Interviewer: The target is a WYL domain-containing protein from Spirosoma: MMENSTLQKSLFFTIESAILDQRVIQINVQGAWRTLEPYQLGLSRQGSRKLTLYGYCRDRACVSRTNSRWQFFEIDQISRIELTTYSFLPHVSYSEQADLLHPVFFWVPTSVKACK

The starting antibody Fv, numbered sequentially along each chain, is: VH: QVQLQQSGAELVRPGTSVKVSCKASGYTFRRNILEWIKQRPGQGLEWIGVIFINSGAANYNEKFRVKATLTADKSSSTAYMQLSSLTSDDSAVYFCARYDFDYWGQGTLVTVSA VL: DIVMTQAAPSVPVTPGESVSISCRSSKSIDPSKGIGNVFWFLQRPGQSPQVLIYRVSDRASGVPDRFSGSGSGTAFTLRISRVEAEDVGVYYCMQGDIISGTFGSGTRLEIK

This is the structural model for those sequences.
């Protein structure tokens, strides 16, 4: 089924569900698929303040400027998204205190933030 | 049967504040967003902002960043918009609408009268 | 910030004829990219707006197929084939991406 009118809605719901339910997703960015543990959705702190997904990229080909698997994806650059059957636990290197996005609209449940 | 029921008309004085409510039913309120729209007679529709119900965080059209405050009460499935420092330019019908604008509230008339 | 311009404040039409309503954006909009959408709405007198078209060309549930949307880049069109009396009202285009939104000024459809 072609979901052109619901792509924005489907993408948003899939990201929200994946973050809150700690599910692994696959996203297509600039024609390339990435496998991601999604952690936060919010506005970028720098530049144009775009809706941005922060997550841990599981693919071996993942590269960032800091040679880190932690990556930012502007939502308007994601053309396709799929929710996988795999779950994840928050990665030990994750820190929700890093002020990476501001404001943050959704974040993975943690004992520090979730209990507030 | 998704429904968004807004509070009744308001007649208020300049310089005061008003709070409009939007009560949702028929869907999972806490995992959704609500958007607010202003309509002045003869000027059409203006997007005010959005509230993400789960987090309570909001994002605003810059024109309304100081004017409007969006909040929500998950326990009552009700969203609110407060307008501050009212002027005659704030006289309008205000709508709430669900994700992708598939359902709209009936509108709330706010009249700011000197 | 994207500006949506509807140059015609009104368009007269004879019932049974077709009409097109135009909208231009200040920046290019690509509906194939993730979030980013062009909507068309109808507001009949005394009613809340209703969505007719999502993502440039997709009809909302319950909208007759005589309504169609098209466009790319900065130019977008709503076409209404075989206009009926109940189509009278104000038509708005809108661009939105969940965290922002901009409506056009509206185009009133009037029966000649």
């Amino acid at each position: 089924m072609m979901e052109n009118s619901t792509l924005q809605k489907s993408l948003f719901f899939t990201i929200e569900s994946a973050i809150l339910d700690q599910r692994v997703i696959q996203i297509n960015v600039q024609g390339a698929w990435r496998t991601l543990e999604p952690y936060q959705l919010g506005l970028s702190r720098q530049g144009s303040r775009k809706l941005t997904l922060y997550g841990y990229c599981r693919d071996r080909a993942c590269v960032s400027r800091t040679n880190s698997r932690w990556q930012f994806f502007e939502i308007d650059q994601i053309s396709r998204i799929e929710l996988t059957t795999y779950s994840f636990l928050p990665h030990v290197s994750y820190s929700e205190q890093a002020d990476l996005l501001h404001p943050v609209f959704f974040w993975v449940p943690t004992s520090v933030k979730a209990c507030k | 049967q998704v429904q968004l029921q807004q509070s009744g008309a308001e007649l208020v004085r300049p310089g005061t504040s008003v709070k409009v409510s939007c009560k949702a039913s028929g869907y999972t309120f806490r995992r959704n967003i609500l958007e607010w729209i202003k309509q002045r007679p003869g000027q059409g529709l203006e997007w005010i902002g959005v509230i993400f119900i789960n987090s309570g965080a909001a994002n605003y059209n810059e024109k309304f960043r100081v004017k409007a405050t969006l909040t929500a009460d998950k326990s009552s499935s009700t969203a609110y918009m407060q307008l501050s420092s009212l002027t005659s330019d704030d006289s309008a019908v205000y709508f709430c609408a669900r994700y992708d604008f598939d359902y709209w509230g009936q509108g709330t008339l706010v009249t700011v009268s000197a | 910030d994207i500006v949506m311009t509807q140059a015609a404040p009104s368009v007269p039409v004879t019932p049974g004829e077709s009409v097109s309503i135009s909208c231009r954006s200040s920046k290019s909009i690509d509906p194939s990219k993730g979030i980013g959408n062009v909507f068309w709405f109808l507001q009949r007198p005394g009613q809340s707006p209703q969505v007719l078209i999502y993502r440039v060309s997709d009809r909302a549930s319950g909208v007759p197929d005589r309504f169609s949307g098209s466009g790319s880049g900065t130019a977008f069109t709503l076409r209404i084939s075989r206009v009926e009396a109940e189509d009278v009202g104000v038509y708005y285009c809108m661009q939105g991406d969940i965290i922002s939104g901009t409506f056009g000024s509206g185009t009133r459809l009037e029966i000649k």

Designer: All structures and binding outcomes here are computed predictions, not laboratory measurements.

Interviewer: Heavy-chain F52, in CDR-H2, rests against target F12, F105 and F106. What does F52L do?

Designer: It is predicted to impair binding severely. The mutant has no reliable pose, so its contacts are unknown. Leucine probably cannot replace a broad ring among three aromatic neighbors.

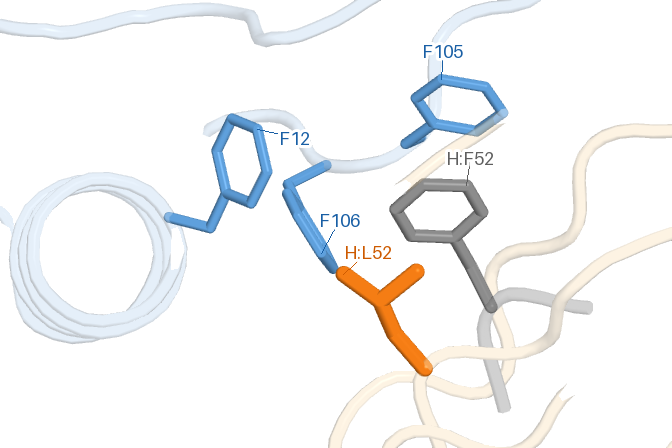
Heavy-chain F52L with target F12, F105 and F106, showing the old side chain in gray, the new in orange and the target in blue. Throughout, dashed lines are the polar contacts of just the one model drawn; a bond that most other predictions lack is treated as absent in the text.

Interviewer: Light-chain G34, in CDR-L1, makes backbone hydrogen bonds with target D76 and I78. What about G34P?

Designer: Predicted binding stays level. Proline, which lacks a backbone NH, loses those bonds but touches target L11 and D76, perhaps an even trade.

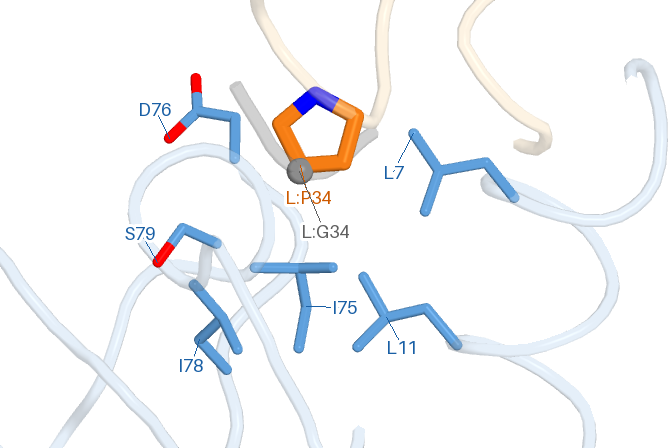
Light-chain G34P with target L11, D76 and I78.

Interviewer: Heavy-chain F29, in CDR-H1, has no lasting target contact. How does F29K fare?

Designer: This change is predicted to improve binding and gives a new running best. Lysine makes no lasting contact either, but the pose shifts. Heavy-chain R30 now meets target L20 and forms a salt bridge with D21, while heavy-chain R31 lies against target F13. Heavy-chain I33, N54 and S55 lose contacts with target F12, F106 and F105, respectively. The benefit seems indirect, possibly from resettling the loop.

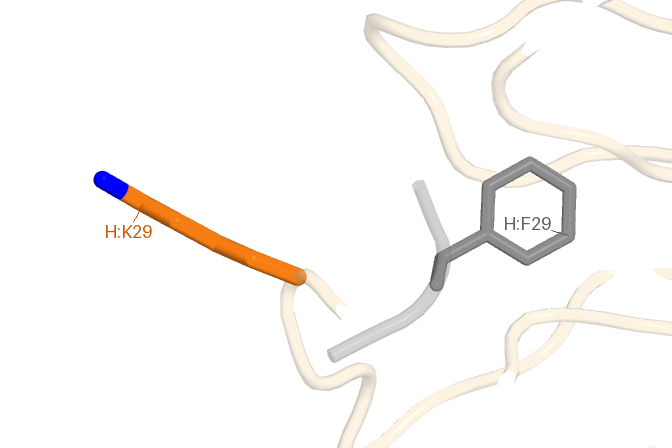
Heavy-chain F29K, with the old binder overlaid on the new pose and no target residue near enough to draw.

Interviewer: Light-chain D30, in CDR-L1, also lacks a steady contact. And D30Q?

Designer: The prediction hardly moves. Glutamine stays clear of the target too, so this charge seems unimportant.

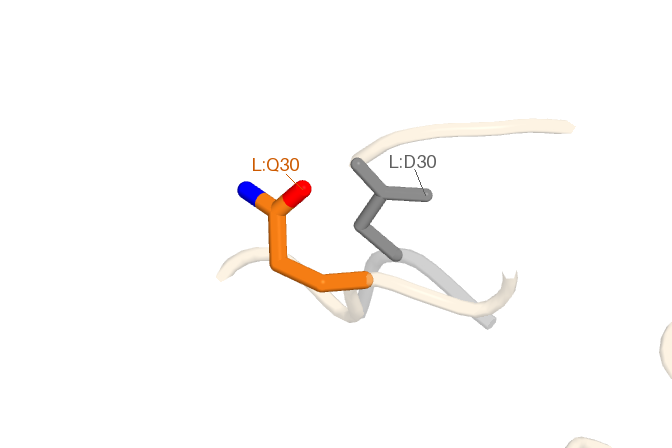
Light-chain D30Q, with no target residue near enough to draw.

Interviewer: Heavy-chain A57, in CDR-H2, touches target F105. What happens with A57T?

Designer: Binding is predicted to be much the same. Threonine keeps F105, reaches target P103 and hydrogen-bonds to the V104 backbone. Elsewhere, light-chain I35 gains target I75, but heavy-chain R30 loses target L20 and heavy-chain N59 loses its hydrogen bond to target R49. These may cancel out.

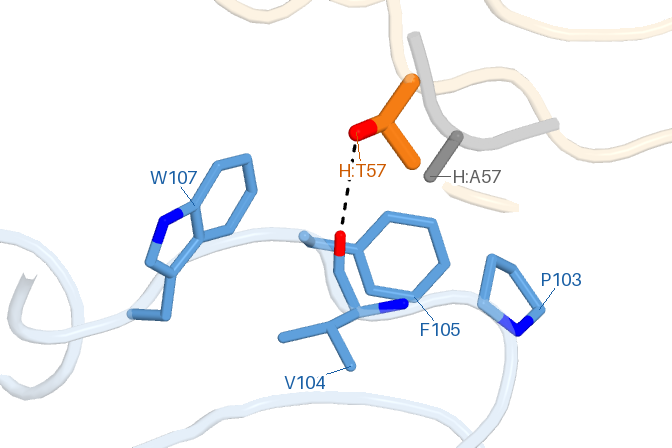
Heavy-chain A57T with target P103, V104 and F105.

Interviewer: Light-chain G36, in CDR-L1, makes no regular contact. What does G36W bring?

Designer: No real difference in predicted binding. Tryptophan only grazes target D76, while light-chain I35 picks up target I75. The ring apparently finds no pocket to fill.

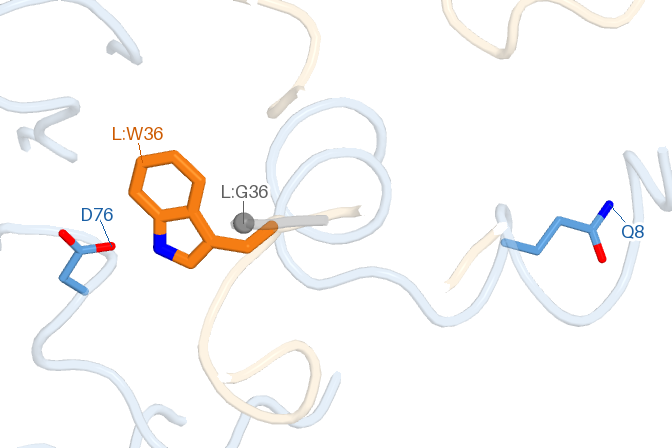
Light-chain G36W with target Q8 and D76.

Interviewer: Heavy-chain R31, in CDR-H1, lies against target F13. How about R31K?

Designer: Lysine is predicted to impair binding. It still touches F13 and adds a salt bridge with target E3, while the pose shifts and light-chain I99 reaches target L43. Positive charge alone seems insufficient; arginine's flat guanidinium group may suit the aromatic ring better.

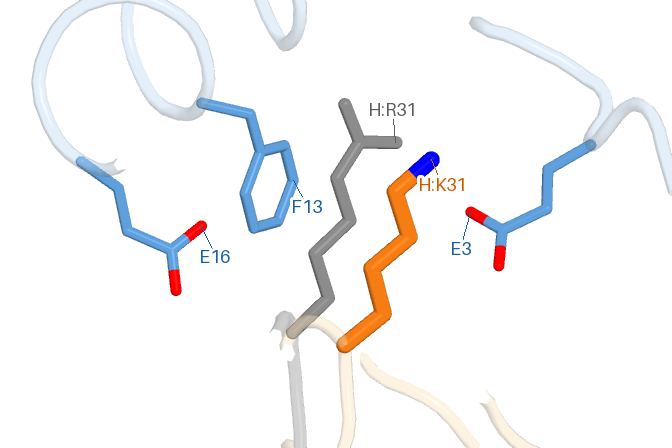
Heavy-chain R31K with target E3, F13 and E16.

Interviewer: Light-chain I99, in CDR-L3, contacts target L51 and F105. What comes of I99V?

Designer: The mutant is predicted to improve binding, so it becomes the running best. Valine keeps both contacts. Heavy-chain N59 gains target L43, light-chain I35 gains target I75, and light-chain G34 bonds to the target I78 backbone. The smaller side chain may let its neighbors settle closer.

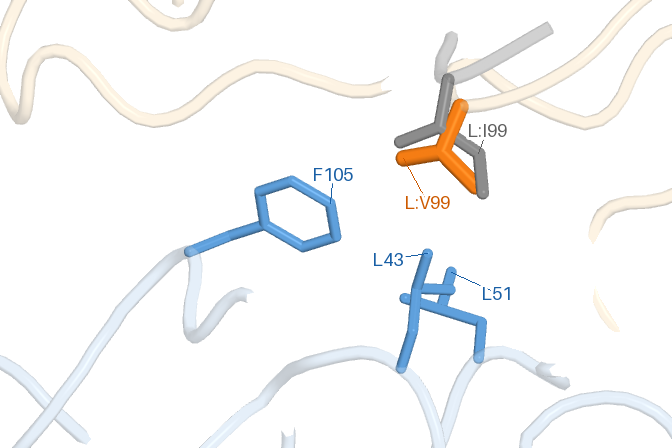
Light-chain I99V with target L43, L51 and F105.

Interviewer: Next door, light-chain I98 touches target F12. And I98V?

Designer: Here the same substitution is predicted to impair binding. Valine touches target F12 and F13, but the N59 contact with L43 and the G34 bond to I78 both disappear. Isoleucine's extra carbon may help seat the antibody.

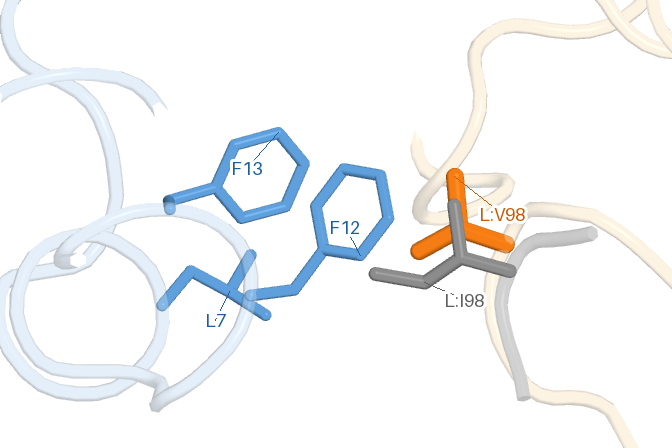
Light-chain I98V with target L7, F12 and F13.

Interviewer: Heavy-chain S55, in CDR-H2, sits against target W107. What does S55N do?

Designer: Asparagine is predicted to improve binding and joins the running best. It keeps W107 and hydrogen-bonds to the target F105 backbone, as serine does in the starting pose, although heavy-chain N59 loses target L43. The longer amide probably reaches that strand more easily.

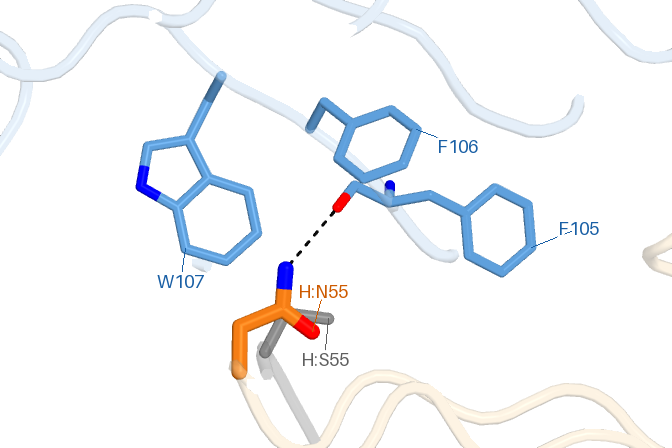
Heavy-chain S55N with target F105, F106 and W107.

Interviewer: Light-chain Y54, in the framework, has no persistent target contact. What about Y54V?

Designer: Predicted binding is essentially unchanged. Valine makes no contact either, so the ring seems dispensable at this interface.

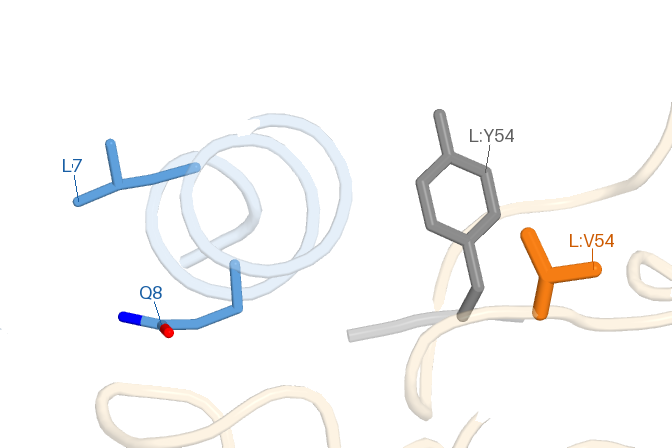
Light-chain Y54V with target L7 and Q8.

Interviewer: Light-chain D58, in CDR-L2, has no steady partner in the running best. And D58N?

Designer: Removing the charge is predicted to be neutral. Asparagine finds no partner, and although heavy-chain R30 regains target L20, that apparently matters little.

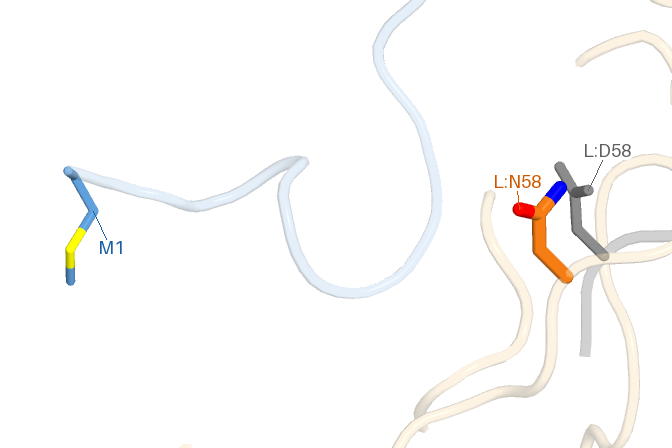
Light-chain D58N with target M1.

Interviewer: Light-chain G34 now bonds only to the target I78 backbone. How does G34P fare in this setting?

Designer: Again, predicted binding holds steady. Proline gives up the bond and touches target L11. Light-chain I35 trades L11 for target D76, and light-chain K33 bonds to the D76 backbone. The loop seems to have comparable ways of fitting.

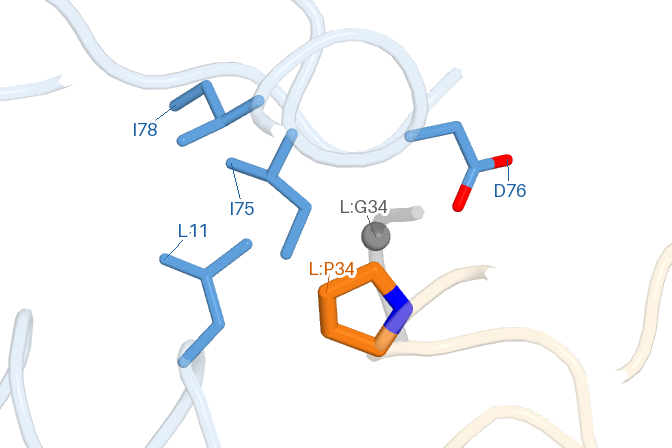
Light-chain G34P with target L11, I75, D76 and I78.

Interviewer: Light-chain N37, in CDR-L1, currently lacks a stable contact. What happens with N37Y?

Designer: It makes little predicted difference. Tyrosine leans on target Q8, but light-chain G34 loses its bond to target I78, possibly offsetting the gain.

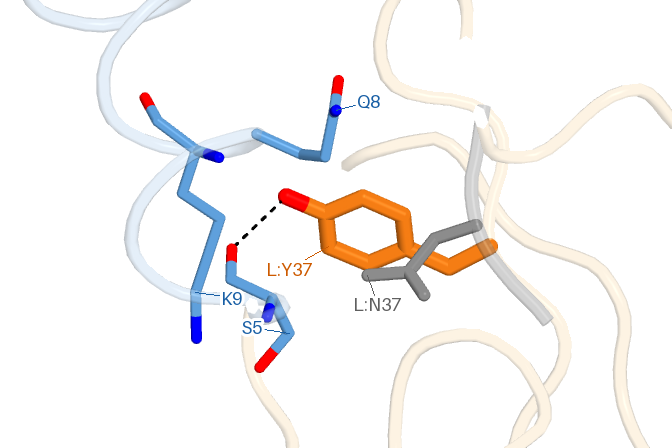
Light-chain N37Y with target S5, Q8 and K9.

Interviewer: Back at heavy-chain R31, still against target F13, what does R31M do?

Designer: Methionine is predicted to impair binding greatly. It loses F13 and merely brushes target E16, and light-chain V99 loses target F12. Taken with lysine, this suggests the site favors both arginine's charge and its shape.

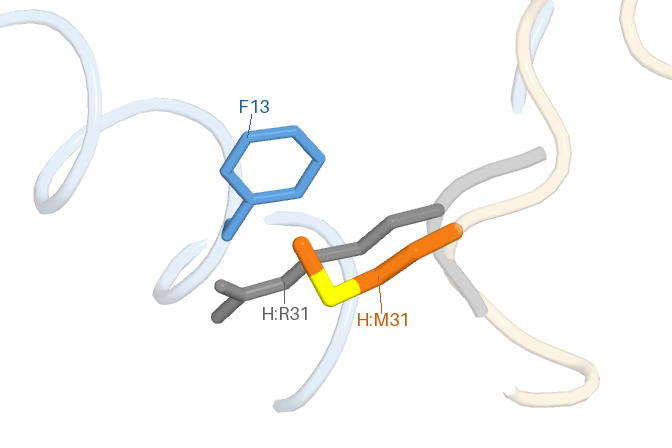
Heavy-chain R31M with target F13.

Interviewer: Heavy-chain D100, in CDR-H3, forms a salt bridge with target K9. And D100S?

Designer: The predicted result is about even. Serine drops the bridge and only skims target N4 and L7, and light-chain G34 loses its bond to target I78. New contacts may compensate: heavy-chain R98 pairs with target E3, heavy-chain R31 bonds to the target Q8 backbone, and light-chain Y54 meets target N4.

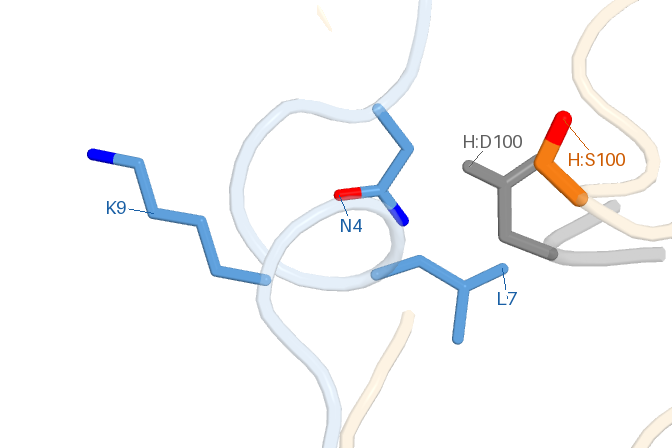
Heavy-chain D100S with target N4, L7 and K9.

Interviewer: Which design is best overall?

Designer: The one carrying heavy-chain F29K and S55N with light-chain I99V. It is predicted to bind far better than the start, with moderate confidence in the modelled interface. Its sequence is: VH: QVQLQQSGAELVRPGTSVKVSCKASGYTKRRNILEWIKQRPGQGLEWIGVIFINNGAANYNEKFRVKATLTADKSSSTAYMQLSSLTSDDSAVYFCARYDFDYWGQGTLVTVSA VL: DIVMTQAAPSVPVTPGESVSISCRSSKSIDPSKGIGNVFWFLQRPGQSPQVLIYRVSDRASGVPDRFSGSGSGTAFTLRISRVEAEDVGVYYCMQGDIVSGTFGSGTRLEIK

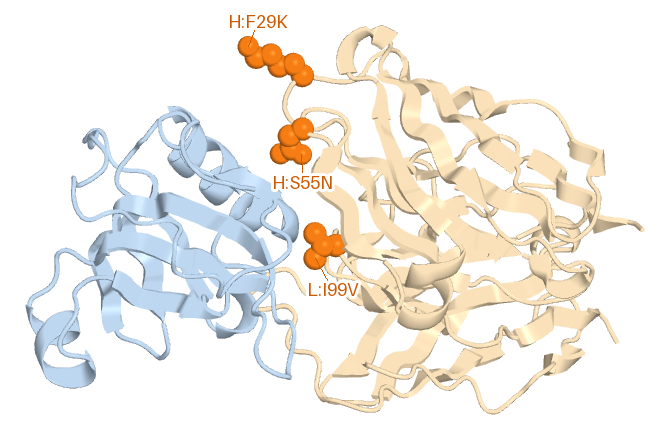
The final complex, with the target pale blue, the binder pale orange and the changed side chains as orange spheres.

Interviewer: What does this target want from a binder?

Designer: The predictions favor covering its hydrophobic surface around F12, F13, L51 and F105. On the heavy chain, that means an aromatic ring at 52, arginine at 31 against target F13, and asparagine at 55 to bond to the target F105 backbone. Lysine at 29 seems to help indirectly, in a pose where R30 pairs with target D21. On the light chain, they favor isoleucine at 98 and the smaller valine at 99, with I35 covering more of the hydrophobic patch, though that position is untested.

They argue against leucine at heavy-chain 52, lysine or methionine at heavy-chain 31, and valine at light-chain 98. Extra bulk or removed charges around the edges bring no predicted gain, and a new contact alone is no sign of a better design.